Q: A leucine in a loop flanked by prolines marks this site on L-rhamnose mutarotase from Sphingomonas.

The target is: MTRALFALDLDNDPELIAAYEARHAPGSVWPEIVHDIRQRGYREMEIWRVANRLVMLAEIVPEGLTPSAPELQPIIDQWESEMDAYQRPIASGSPKWLPMTRIFALDEQPAA

The starting nanobody is: EVQLVESGGGLVQAGGSLRLSCVASGIDIDVLSMAWYRQPPGNERDWVATIFQEKPYYADSVKGRFTVSRDNAKNTLYLQMNSLEPEDTATYYCWDAFPNIWGQGTLVTVSS

Predicted starting complex, target first:
């Protein structure tokens, strides 16, 4: 498994932030979206928030990800379009979820 | 705007070689997972090769003949195709898992 982290901001509006969290509560994410996430090769996925900043933590199968099944694409597009109401990409012209660079790993340090 | 643009396709004799390029704009390609897919005429899109955290993976049908690589300084993913066979005739697509986008494709025709 490979760990990956991503960052994304929300509009800094308490009502929109609360609504975004409600959309991600247990049982609230559309089943087709959950299915797509799993079949693409995500084995674990969590989204964490502080203020208007999100961090997604994912565990990905060793072979990497695969594209969504074509028949799922219309509902994926609809879900993403609805998420646009809440999300504010960190960088203009960039994808929403930006991959993060790991700059420190304790396991890579010498024994002390 | 994030875009992937493939190039390098064309007509080649069986046993020949081609090198495909996929140039990314609007994102850096040093992220986790990119892949090549191909769609033979009248058929579904098939996986060809993936580069995931700098490790290459290949479909059995292309192992030993194709090499996937990337050049982060040029923001470009490559597919080196050697020992081409008529069965390799297809439109070749570049795919980037983050942000889950496809290029428009480049046609490769291998004549006997």

How do they meet?

A: The nanobody's CDR3 covers that leucine, target L65, and reaches target F6 on a strand, while CDR2 lies against target T2, I60 and P62. Numbering is sequential along each chain, not by an antibody scheme. All structures and binding outcomes here are computed by a model rather than measured.

Q: What comes of F to W at position 52 in CDR2, with A to L at position 97 in CDR3?

A: The pair is predicted to bind more weakly, so the start remains the template, the design being edited. Binder F52 lies against target T2, I60, P62 and G64, and binder A97 against target L65. The variant cannot be placed reliably, leaving the cause open.

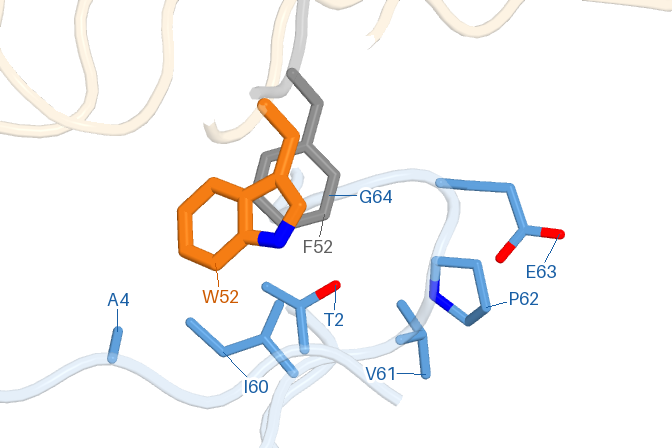
F to W at position 52, old side chain gray and new orange, with target residues including T2, I60 and P62 in blue. In every panel, a dashed line is a polar contact in that particular model; the text goes by what most predictions agree on, which may be fewer bonds.

Q: And S to Q at position 33, in CDR1?

A: That is a large predicted gain, and becomes the template. Serine only grazes target G64 and L65, whereas glutamine rests on both and hydrogen-bonds to the L65 backbone. Its reach probably explains the gain, despite binder Y57 losing a hydrogen bond to target P62.

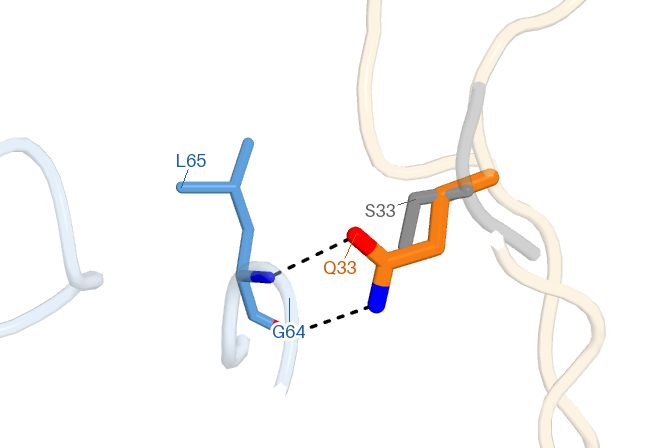
S to Q at position 33, beside target G64 and L65.

Q: What about F to M at position 98, in CDR3?

A: Predicted binding is about the same, and the template stays. Methionine keeps the contact with target F6 but drops target W97, suggesting that the ring is dispensable.

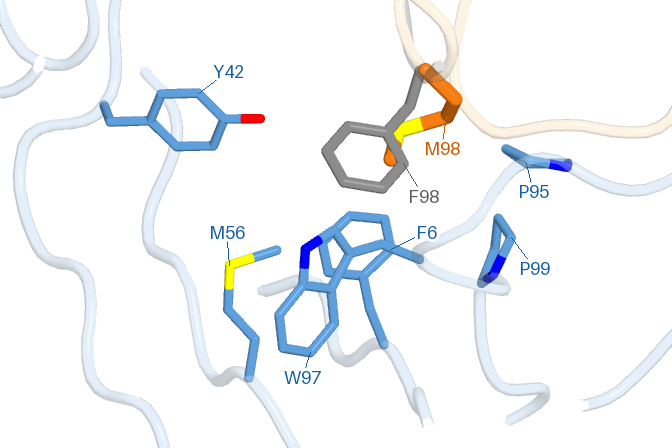
F to M at position 98, near target F6 and W97.

Q: How do W to L at position 95 and A to F at position 97 fare?

A: They are strongly disfavored by the calculation. Binder W95, in CDR3, spans target L65, T66 and P67, while leucine reaches only P67. The new phenylalanine touches all three, but lacks alanine's backbone hydrogen bond to target R40. Either edit could be responsible.

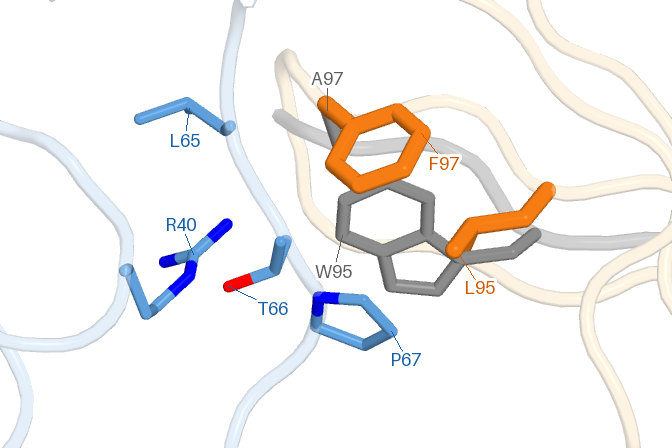
W to L at position 95 and A to F at position 97, with target R40, L65, T66 and P67.

Q: Take I to L at position 27, in CDR1, with N to S at position 100, in CDR3.

A: The prediction hardly moves, so neither is kept. Leucine meets target P95 as isoleucine does. Serine gives up asparagine's hydrogen bond to target S68 and most of its contact with target R40, apparently at little cost.

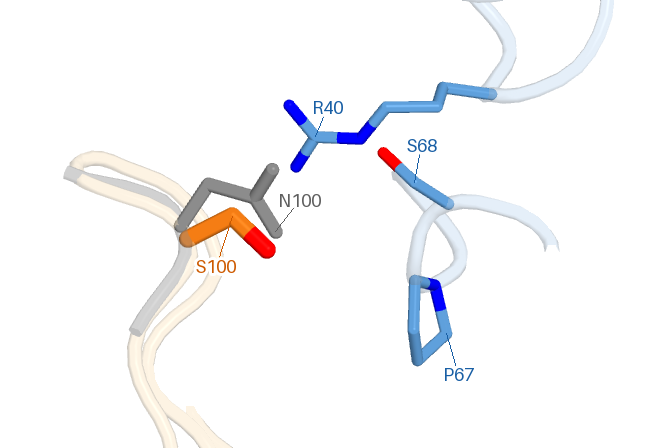
N to S at position 100, near target R40 and S68.

Q: What of L to F at position 32, in CDR1, with F to V at position 98?

A: This design is predicted to bind more tightly and becomes the template. Leucine only skims target A4, F6 and I60; phenylalanine settles against all three and target P99. Valine retains target F6 but loses W97. The new ring plausibly covers the hydrophobic strands better, though this step isolates neither edit.

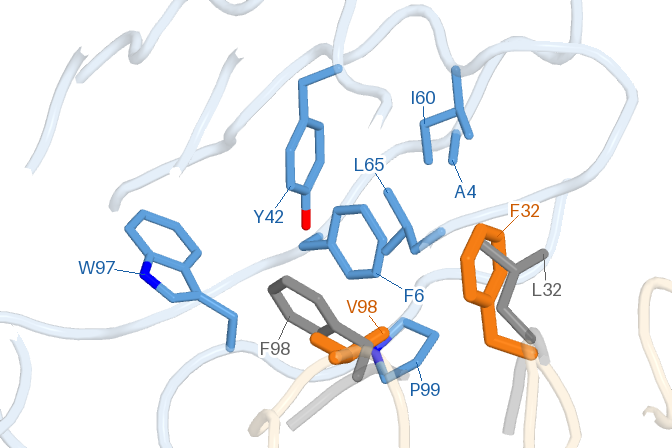
L to F at position 32 and F to V at position 98, with target A4, F6 and I60.

Q: And A to Y at position 97?

A: It brings a large predicted loss. Tyrosine adds target F6 and P99 to the L65 contact, but the backbone bond to target R40 goes, and binder V98 leaves target F6. A hydroxyl may be poorly accommodated among these nonpolar groups.

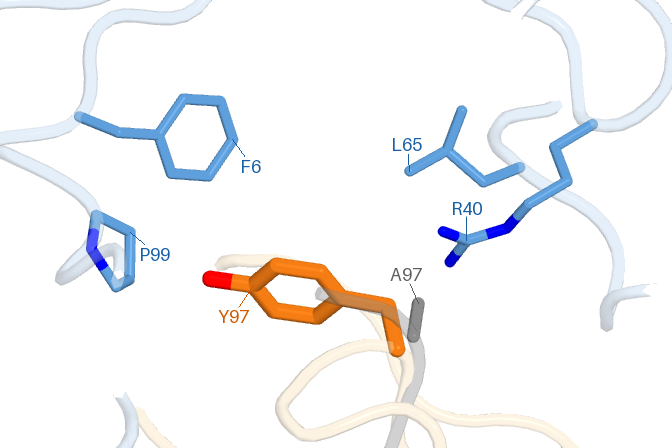
A to Y at position 97, among target F6, R40, L65 and P99.

Q: What does Q to N at position 33 do?

A: Predicted binding is weaker, so glutamine stays. Asparagine still hydrogen-bonds to the backbone of target L65, but packs only against G64. Glutamine's extra methylene seems to supply packing that the bond alone cannot replace.

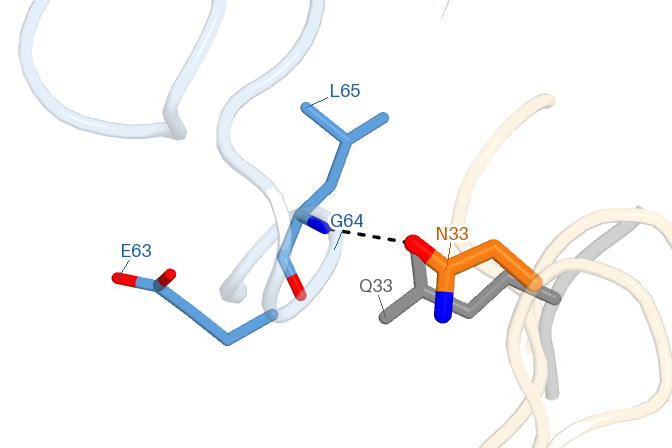
Q to N at position 33, beside target G64 and L65.

Q: How about D to W at position 30, in CDR1, with V to I at position 98?

A: The calculation is indifferent, and the template stands. Tryptophan adds target L98 to aspartate's contact with target P99, and isoleucine touches target P95 as well as F6. Extra contact need not mean tighter predicted binding.

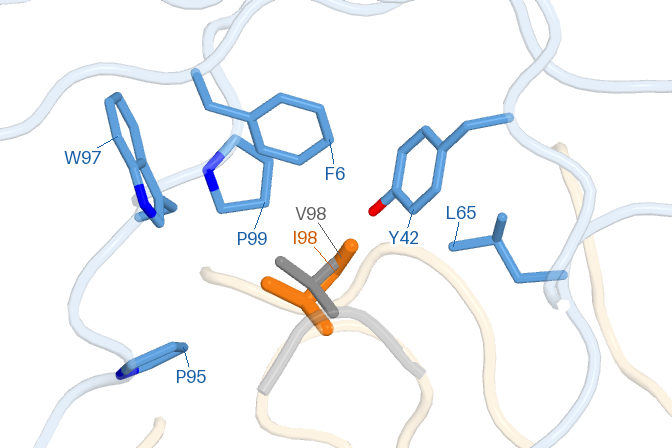
V to I at position 98, near target F6 and P95.

Q: And G to A at position 26, in CDR1, with A to M at position 97?

A: Predicted binding is essentially unchanged, and neither carries forward. Position 26 loses a faint touch on target G93 and S94. Methionine keeps target L65 without the backbone bond to R40, perhaps offset by binder F52 regaining target I60 and P62.

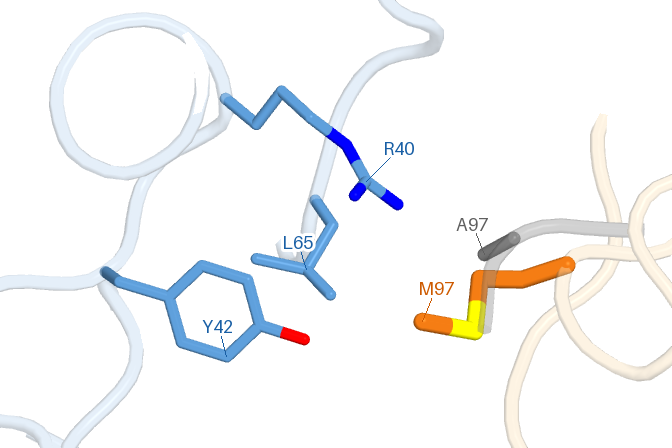
A to M at position 97, with target R40, Y42 and L65.

Q: What about A to I at position 97?

A: It is less likely to bind, by the model. Isoleucine also keeps target L65 and loses the R40 bond, so the contacts hardly explain why it differs from methionine. Its branching near the backbone may fit less easily.

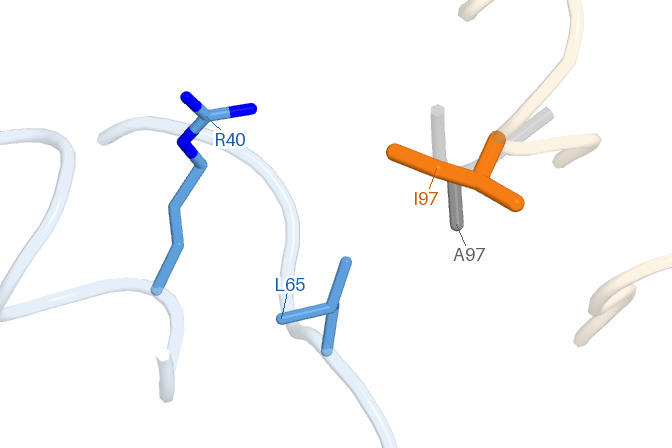
A to I at position 97, with target R40 and L65.

Q: What happens with F to Y at position 32?

A: The result is a predicted loss. Tyrosine holds target A4 and I60 but lets go of target F6 and P99. The added hydroxyl probably suits this nonpolar patch poorly, and phenylalanine stays.

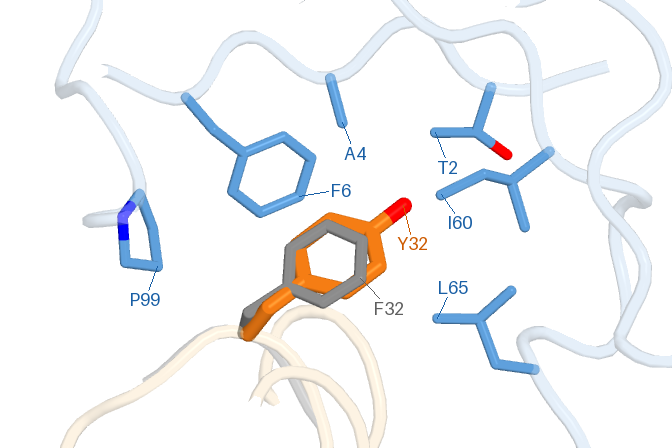
F to Y at position 32, with target A4, F6, I60 and P99.

Q: And D to E at position 30, with N to S at position 100?

A: Predicted binding stays level, so the template is unchanged. Either acid touches target P99, and serine again sheds the bond to target S68, which appears expendable.

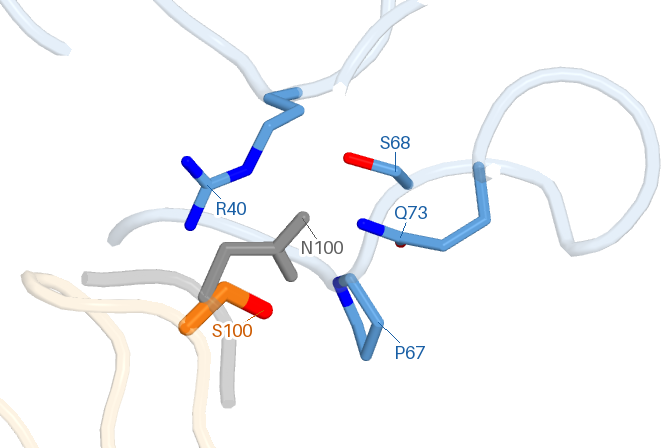
N to S at position 100, near target R40, P67 and S68.

Q: How does A to F at position 97 fare with P to Y at position 99, both in CDR3?

A: The pair is favored by the calculation and becomes the template. Phenylalanine loses the backbone bond to target R40 but bridges target F6 and L65. Tyrosine lies against target P95, which the binder's proline only brushes, and binder F52 regains target I60 and P62. Broader nonpolar coverage may outweigh the lost bond, but neither edit can take sole credit.

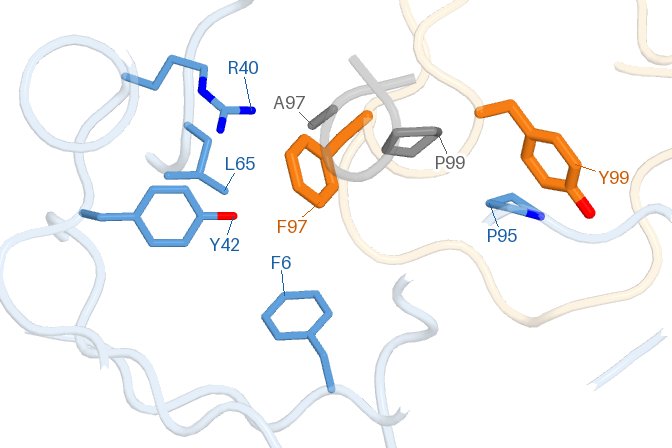
A to F at position 97 and P to Y at position 99, with target F6, L65 and P95.

Q: Take F to V at position 52 with Y to R at position 57, both in CDR2.

A: Predicted binding is much weaker. Valine scarcely reaches the surface that phenylalanine covers. Arginine keeps tyrosine's hydrogen bond to the backbone of target P62, but not its packing against P62 and E63. Losing either ring could matter.

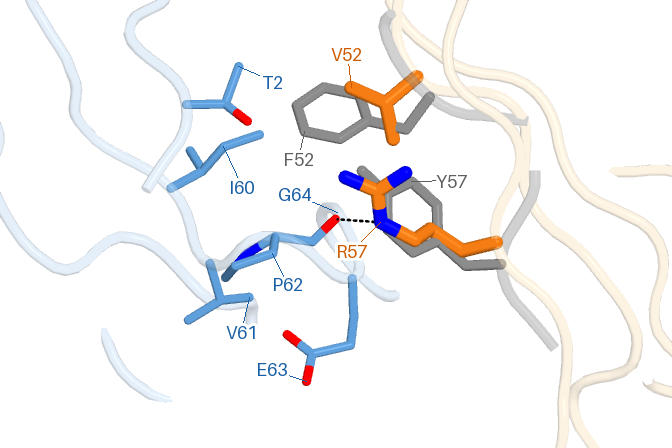
F to V at position 52 and Y to R at position 57, with target I60, P62 and E63.

Q: And F to T at position 52 alone?

A: That is a large predicted loss. Phenylalanine's contacts with target T2, I60, P62 and G64 give way to an uncertain placement. Threonine is probably too small and polar to substitute.

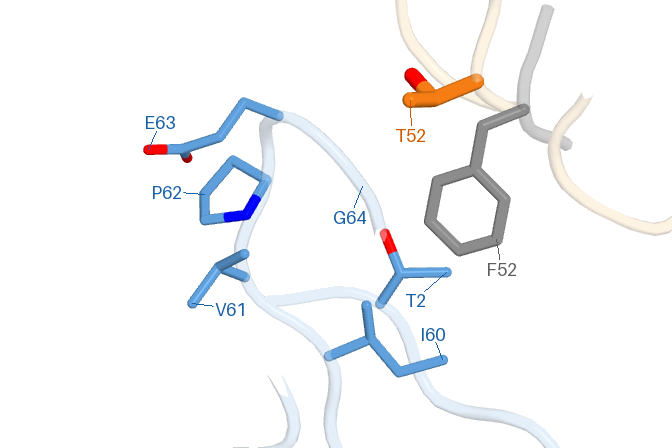
F to T at position 52, near target T2, I60 and P62.

Q: What about W to K at position 95, with F to E at position 97?

A: The design is far less likely to bind, by the model, which finds no dependable arrangement. Two rings that together cover target F6, L65, T66 and P67 become charged side chains, presumably costly to bury there.

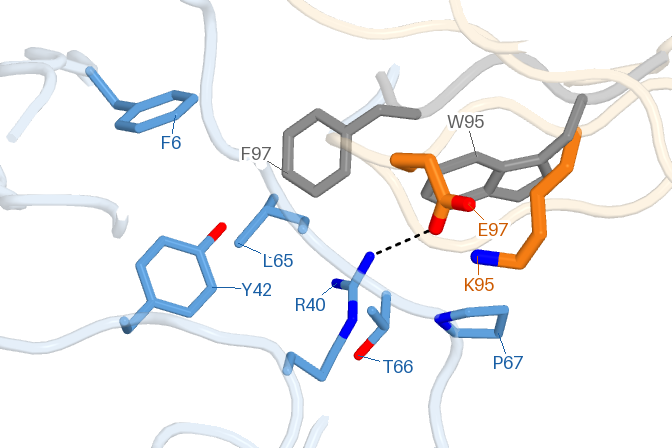
W to K at position 95 and F to E at position 97, with target F6, L65 and P67.

Q: And F to S at position 52?

A: It is predicted to bind much more weakly, and the template stays. Serine makes no lasting contact where phenylalanine spans strand and loop. Binder Q53 also leaves target T2, and binder Y57 loses its bond to target P62, suggesting that the ring supports its neighbours.

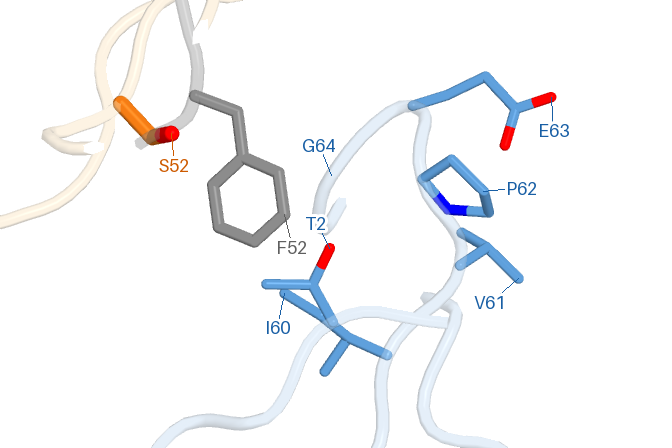
F to S at position 52, near target T2, I60 and P62.

Q: Which design comes out best?

A: The one carrying F32, Q33, F97, V98 and Y99. It is predicted to bind far more tightly than the start, with a confidently modelled interface.

Its sequence is: EVQLVESGGGLVQAGGSLRLSCVASGIDIDVFQMAWYRQPPGNERDWVATIFQEKPYYADSVKGRFTVSRDNAKNTLYLQMNSLEPEDTATYYCWDFVYNIWGQGTLVTVSS

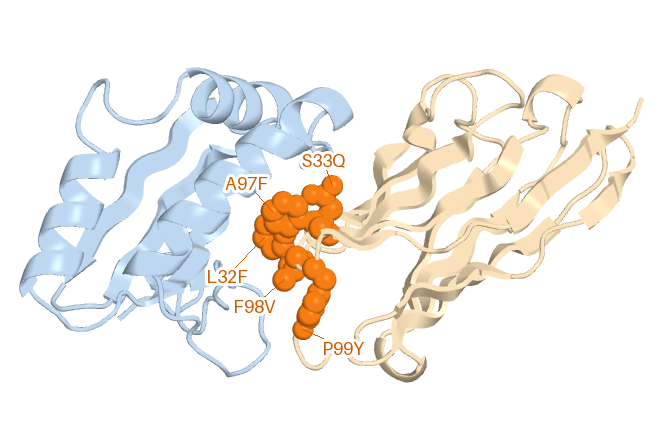
The final complex, target pale blue and binder pale orange, with side chains that differ from the start as orange spheres.

Q: What does this target want from a binder?

A: The predictions favor aromatic rings on its nonpolar surfaces: binder F32 over target A4, F6 and I60, binder F52 against target I60 and P62, and binder W95 along target L65 to P67, though W95 is only ever replaced alongside another edit. They also favor glutamine at binder position 33, long enough both to pack against target L65 and to bond to its backbone. Binder F97 and Y99 are favored as a pair, position 98 accepts several hydrophobic side chains, and positions 27, 30 and 100 appear tolerant.

They disfavor small side chains at binder position 52, tyrosine at 32 or 97, isoleucine at 97, and charges at 95 and 97 together.